Editing an antibody Fv against a NIL domain-containing protein

The target is the NIL domain-containing protein from Chthonomonadaceae bacterium: MENDLVNGIQTNDTQTLRVQLNYPPDRVYQPILAQLVTDYNLVPNIRRADYDERNGGIIYLELSGEQSDLDRALLFLDAMSIEVNALPQAGENWVI

The starting Fv, with VH and VL each numbered sequentially: VH: EVQLVESGGGLVQPGGSLRLSCAASGFTILKRTIHWVRQAPGKGLEWVGWILAKFGRTDYADSVKGRFTISADTSKNTAYLQMNSLRAEDTAVYYCARLKTDDNYWGQGTLVTVSS VL: DIQMTQSPSSLSASVGDRVTITCRASQDIKDYLAWYQQKPGKAPKLLIYSADSLESGVPSRFSGSGSGTDFTLTISSLQPEDFATYYCQQSFSLPLTFGQGTKVEIK

Modelled complex:
Amino acid sequence: MENDLVNGIQTNDTQTLRVQLNYPPDRVYQPILAQLVTDYNLVPNIRRADYDERNGGIIYLELSGEQSDLDRALLFLDAMSIEVNALPQAGENWVI
Amino acid sequence: EVQLVESGGGLVQPGGSLRLSCAASGFTILKRTIHWVRQAPGKGLEWVGWILAKFGRTDYADSVKGRFTISADTSKNTAYLQMNSLRAEDTAVYYCARLKTDDNYWGQGTLVTVSS
Amino acid sequence: DIQMTQSPSSLSASVGDRVTITCRASQDIKDYLAWYQQKPGKAPKLLIYSADSLESGVPSRFSGSGSGTDFTLTISSLQPEDFATYYCQQSFSLPLTFGQGTKVEIK
């Protein structure tokens, strides 16, 4: 494998998950998105957010990064009791 | 109340296969992770792997990769650990666990003995 | 993989003693560190999460400290029921890894 091809393929190792995150009420004040950036090296692209102190929060976003980082982030989100739901691919509505 | 119950342990010869079950209640395994952790007699804890069924994601410790497979039957709310090509060093108590940051739930464990 | 190294591997102490167990990670794991207690024949029980947060129902004589690579579990006044093996576990990266364990025996 040549160095230039490896360097050029680095962007091909980046994966994107399109997800809805459902925050339970006791997690709405946690800095989850900041942790995904700082601790998991992910790039979040928020498409919609709907927070309610009584009912928790719902965030629709794309998470981009290496698959290994996405996997450990999925474990983190689940460990924090955040429900993660997959969304359809690009070009479809960002609705439940 | 969250509960996890392992079953399917027993005696098996080297090279054999065995399937463990983890029956869950109090949460839906489709949407949550399940971990398998094992402990050889008199030894420490070793993570075996995990599943997040909704995303079709699994991963395994290097010591079992290619030999063990984790799956789920969401209609029965049950996870499985399929163990193939078993070796003596796979002898352990096998736990399934729900590992949350601030709370954990473990089954009682099921013993797997790999011996001639 | 992130290696977790506990020290000591075993110790003996008297009721009332202060006990300290250390755990070192092979790389920075921030505060993604848990401590477990395990008694013979039982599943592990969570004591400390996020390096220093006490799990509900765990006696206040247990405390955790540290971040990054160096972590400590402290039992301020050892009780007879604290005879057990203690494990640290990192959840920063896959595979999840445990320390080798520290067996605490009461004299």

All structures and binding outcomes described here are computed rather than measured.

What happens with VH H35I, R98Y and K100F? Predicted affinity falls sharply, and the starting design remains the baseline. VH R98 loses its salt bridge to target D78 and VH K100 its hydrogen bond to target S81, while the new rings only graze the surface. Losing these polar contacts probably matters, though the edits cannot be separated.

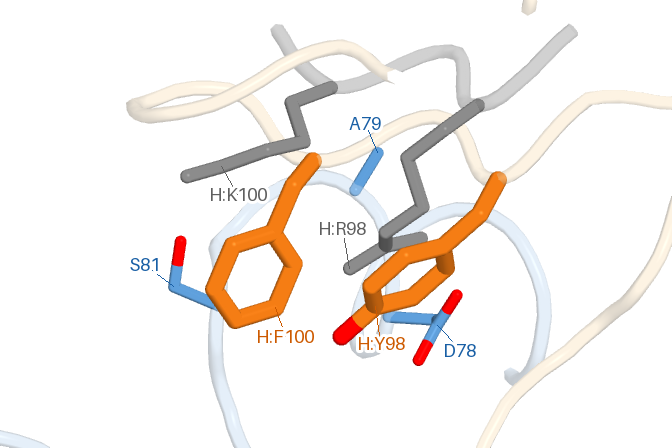
VH K100F and R98Y beside target D78, A79 and S81, with old side chains gray, new ones orange and target residues blue. Only one of the repeated predictions is pictured each time, with dashes for its possible hydrogen bonds; some don't hold up in repeat predictions, and the text doesn't count them.

How do VH T33V and W50Y with VL K30R fare? The modelled interaction gets stronger, and all three enter the baseline. VH V33 gives up threonine's side-chain hydrogen bond to target D78 but keeps the backbone bond and packing. VH Y50 rests against target L75, where tryptophan met D71. VL R30 retains the salt bridge to target D39, adding packing there and a hydrogen bond to the T38 backbone, a possible benefit of its longer reach.

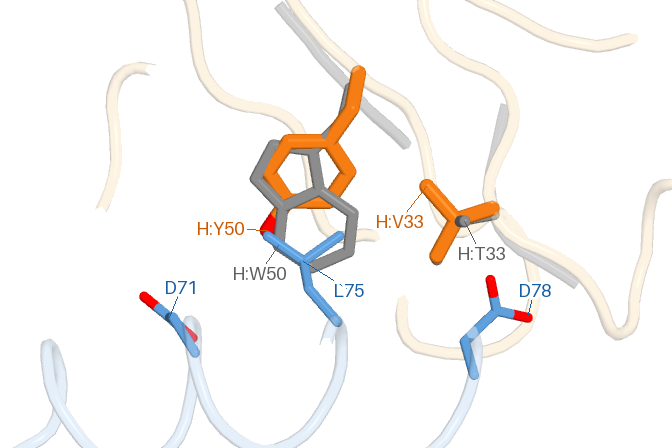
VH T33V and W50Y near target D71, L75 and D78.

What do VH R32N, V33K and L99Y do? Computed binding goes down steeply, so the baseline stays. No reliable bound arrangement emerges, leaving the new contacts unknown. One possibility is that a long, charged lysine fits poorly where VH V33 lies against target L75 and D78.

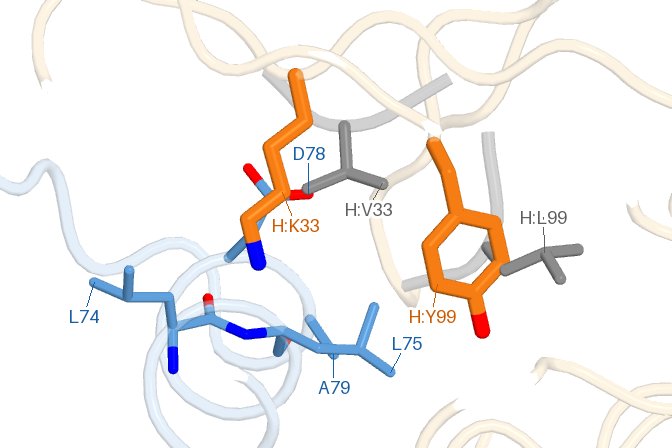
VH V33K and L99Y with target L74, L75, D78 and A79.

What follows from VH F55V with VL Y32W? The design is predicted to bind far more weakly and is set aside. VL Y32 hydrogen-bonds to target Q35 and D39 and lies against D39, Y40 and F76; tryptophan, lacking the hydroxyl, keeps only F76. The smaller VH V55 retains packing with target A86 but loses L74 and V84. Either loss could contribute.

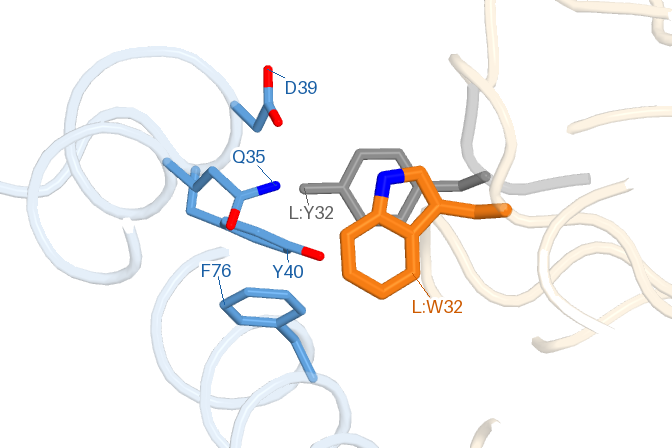
VL Y32W with target Q35, D39, Y40 and F76.

How about VH Y50W, F55M and T101V? Predicted affinity is about the same, and the baseline holds. VH M55 still meets target V84 and A86, trading L74 for L17, which suggests a flexible hydrophobic chain can replace the ring. VH V101 keeps the backbone hydrogen bond to target A79, and VH W50 spans target D71 and L75.

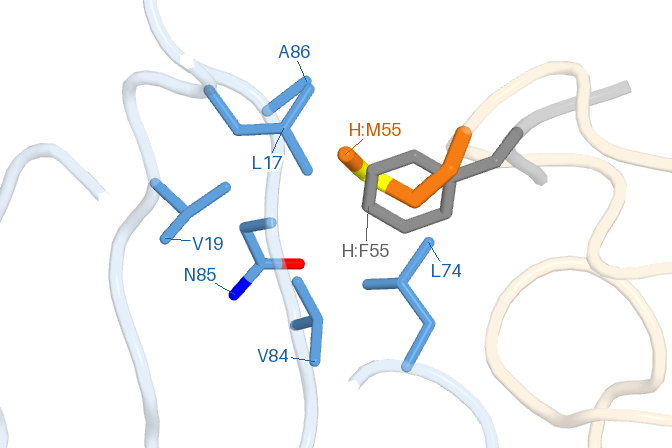
VH F55M among target L17, V19, L74, V84, N85 and A86.

What comes of VH I29V and Y50W? Computed binding stays roughly level, and neither edit is kept. VH position 29 has no stable target contact in either form. VH W50 adds packing against target D71, but VH D59 now lies close to that same negative charge, perhaps offsetting the gain.

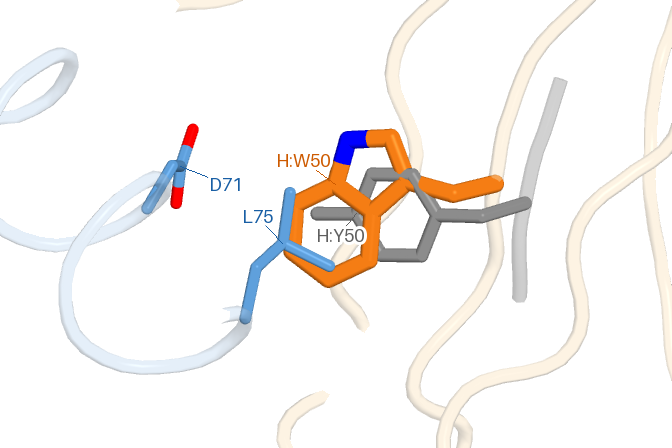
VH Y50W beside target D71 and L75.

What is the effect of VH K31R with VL S93G? The modelled interaction is essentially unchanged, so the baseline stands. Arginine preserves the positive charge of VH K31 and its salt bridge to target E83. VL position 93 only brushes target R72, whether serine or glycine.

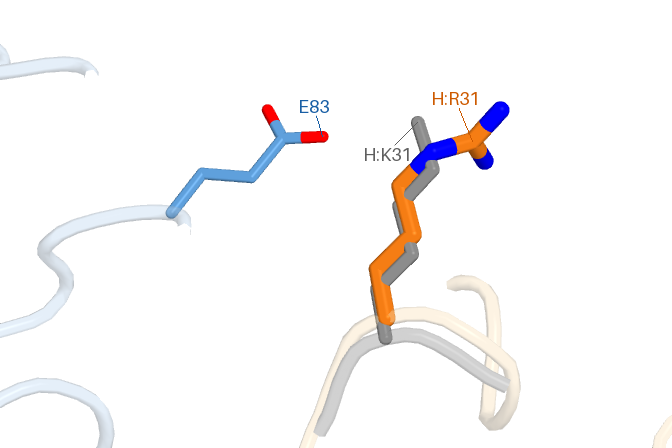
VH K31R beside target E83.

Where do VH Y50W, F55E and T101V lead? Predicted affinity falls, and the edits are dropped. This step differs from the earlier methionine combination only at VH position 55, which points to the glutamate. It hydrogen-bonds to the target A86 backbone but loses phenylalanine's packing with L74 and V84, and a charge probably suits this hydrophobic patch poorly. The salt bridges from VH R98 to target D78 and VH D102 to target R27 also disappear, although VH R32 gains one to D78.

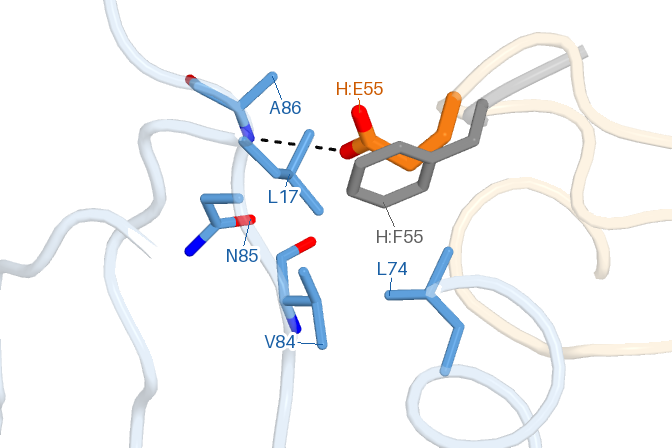
VH F55E among target L17, L74, V84, N85 and A86.

What about VH K100R and T101S with VL Y32W? This step is computed to be highly unfavorable and is not kept. The binder cannot be placed with confidence, so no new contacts explain the result. VL Y32W appears in a second large decline, hinting that tyrosine's hydrogen bonds to target Q35 and D39 matter, though the edit is never isolated.

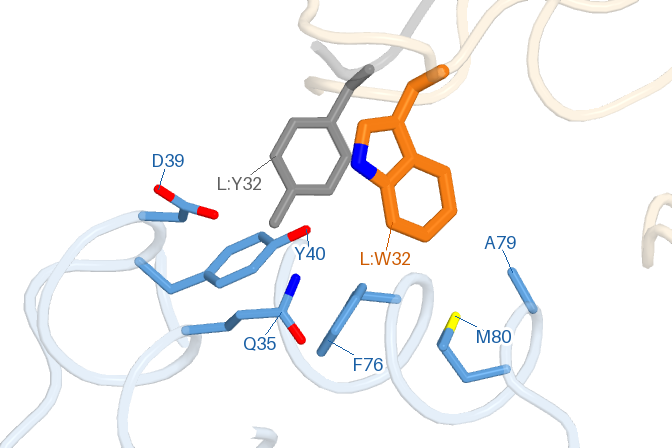
VL Y32W with target Q35, D39, Y40, F76, A79 and M80.

How does the design respond to VL S93D and L96Y? It is predicted to bind more tightly, and both edits join the baseline. VL D93 turns a glancing contact with target R72 into packing and a salt bridge. VL Y96 reaches target L75, where leucine had no stable contact. Charge pairing and added hydrophobic contact are both plausible contributors.

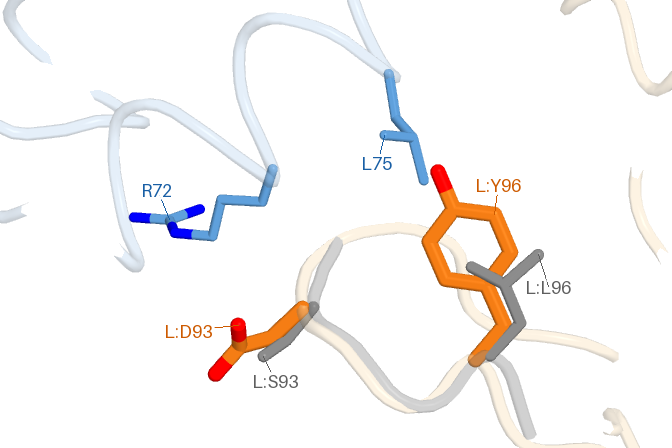
VL S93D and L96Y beside target R72 and L75.

What results from VH Y50W, K54S and F55L? Predicted affinity hardly moves, and the baseline is retained. VH S54 loses lysine's hydrogen bonds to target V84 and N85, but VH K31 picks up N85, possibly compensating. VH L55 keeps hydrophobic contact with target V84 and A86, exchanging L17 and V19 for L74. VH W50 again adds target D71.

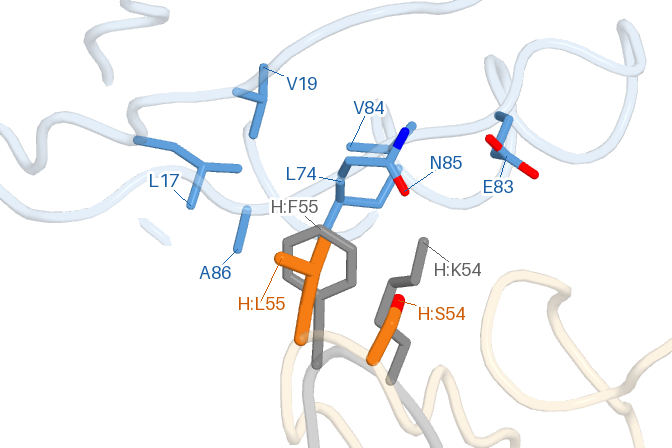
VH F55L and K54S near target L17, V19, L74 and E83 to A86.

What happens with VH Y50V plus VL F92E and D93Q? The modelled interaction gets much weaker, and the edits are discarded. The salt bridge to target R72 shifts from VL position 93 to 92, while the packing of VL F92 against target D39 vanishes. VH V50 scarcely reaches target L75. The relocated charge apparently cannot make up for the lost packing.

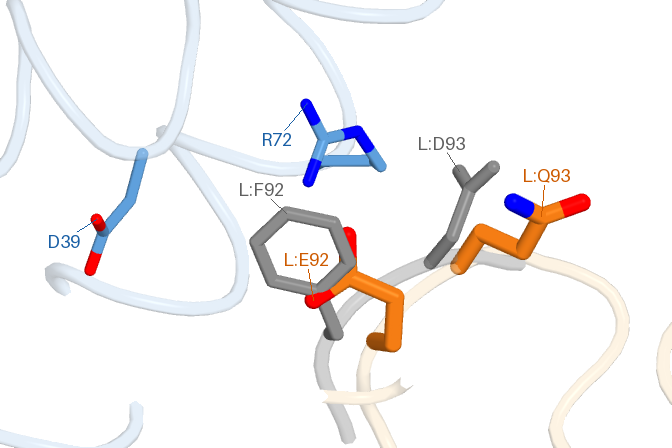
VL F92E and D93Q with target D39 and R72.

How do VH K54S and D102E with VL L94I fare? Predicted affinity rises, making this the baseline. VL L94 lies against target L75, whereas the differently branched isoleucine also engages D71 and R72. VH E102 keeps the salt bridge to target R27. VH S54 lets go of the target, and VH K31 again bonds to target N85. The broader isoleucine packing may explain the gain, but no variant isolates it.

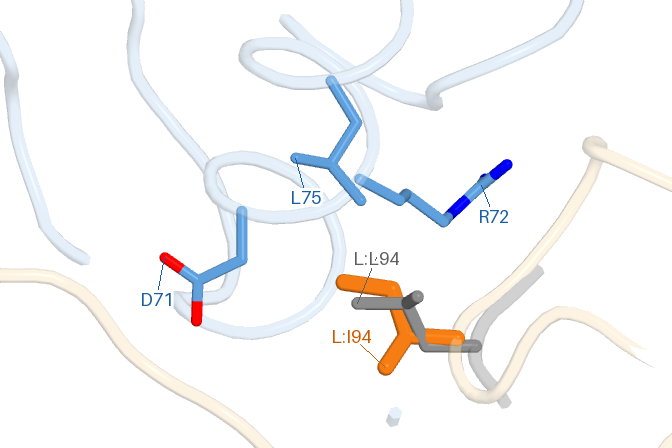
VL L94I beside target D71, R72 and L75.

What do VH K100H and T101I with VL F92A bring? Computed binding goes down, so none is carried forward. VH H100 adds contacts with target S81, but VH I101 lacks the hydroxyl that bonds to the target A79 backbone. VL A92 keeps its backbone bond to target R72 yet loses the ring's packing against D39. These losses seem to outweigh the additions.

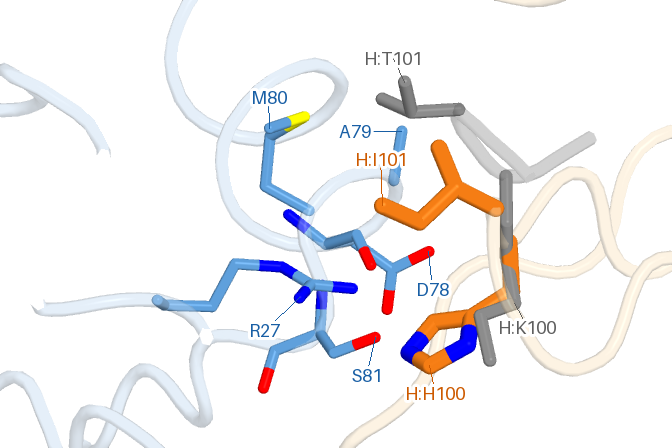
VH K100H and T101I near target R27 and D78 to S81.

What comes of VH V33L and L99V with VL F92W? Predicted affinity falls a long way, and the baseline stays. The contacts do not readily explain this: VH L33 keeps valine's interactions, VH V99 remains marginal, and VL W92 adds packing with target R72. VL R30 does lose its hydrogen bond to target T38 and its packing with D39, perhaps through crowding.

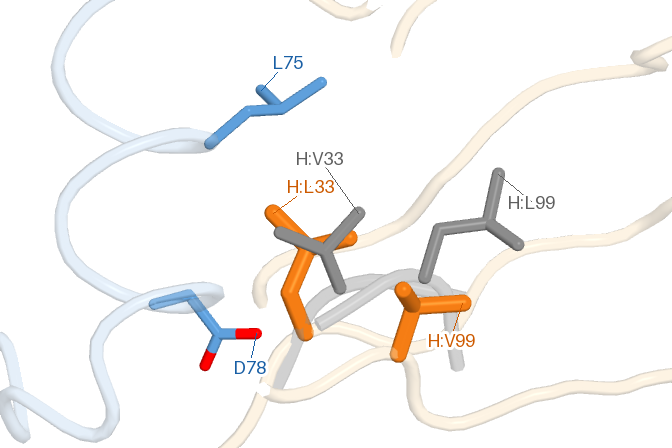
VH V33L and L99V beside target L75 and D78.

How about VH Y50W and D103I with VL S53G? Computed binding is much the same, and the edits are not adopted. Neither VH position 103 nor VL position 53 holds a stable target contact before or after. VH W50 again gains packing with target D71 as the like-charged VH D59 comes close to it.

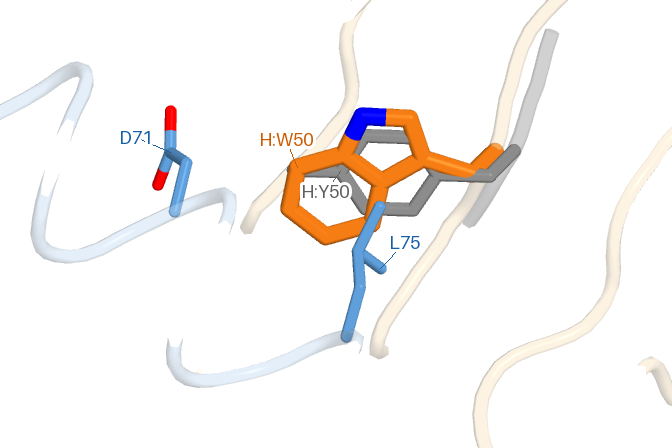
VH Y50W with target D71 and L75.

The best design carries VH T33V, W50Y, K54S and D102E with VL K30R, S93D, L94I and L96Y. It has a confidently modelled interface and is predicted to bind far more tightly than the start: VH: EVQLVESGGGLVQPGGSLRLSCAASGFTILKRVIHWVRQAPGKGLEWVGYILASFGRTDYADSVKGRFTISADTSKNTAYLQMNSLRAEDTAVYYCARLKTEDNYWGQGTLVTVSS VL: DIQMTQSPSSLSASVGDRVTITCRASQDIRDYLAWYQQKPGKAPKLLIYSADSLESGVPSRFSGSGSGTDFTLTISSLQPEDFATYYCQQSFDIPYTFGQGTKVEIK

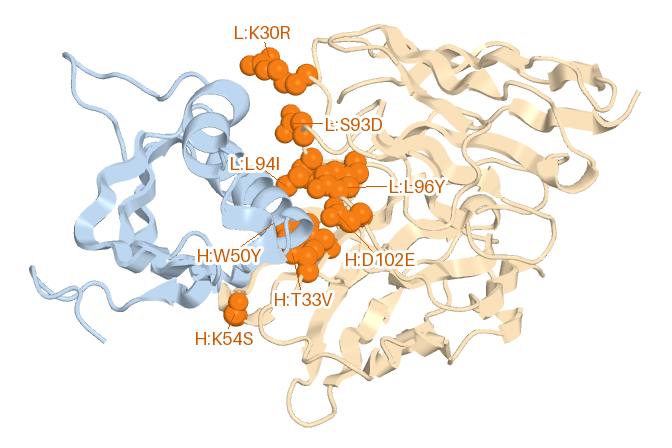
The final complex, with the target pale blue, the binder pale orange and side chains that differ from the start as orange spheres.

The predictions favor hydrophobic cover around the target's helical L75, supplied by VH V33 and Y50 and VL I94 and Y96. Tryptophan also serves at VH position 50. Against target V84 and A86, VH position 55 favors a sizeable nonpolar side chain: phenylalanine, methionine or leucine.

Around these patches, the predictions favor complementary charges: VL D93 for target R72, VH E102 for target R27, VL R30 for target D39, VH R57 for target D71, VH R98 for target D78 and VH K31 for target E83. The favored designs also keep hydrogen bonds from VL Y32 and VH T101, and the ring of VL F92.

The clearest thing to avoid is glutamate at VH position 55. Predicted affinity also falls with aromatics at VH positions 98 and 100, larger residues at VH 33, valine at VH 50 or 55, and replacements of VL Y32 or F92, though each is seen only alongside other edits.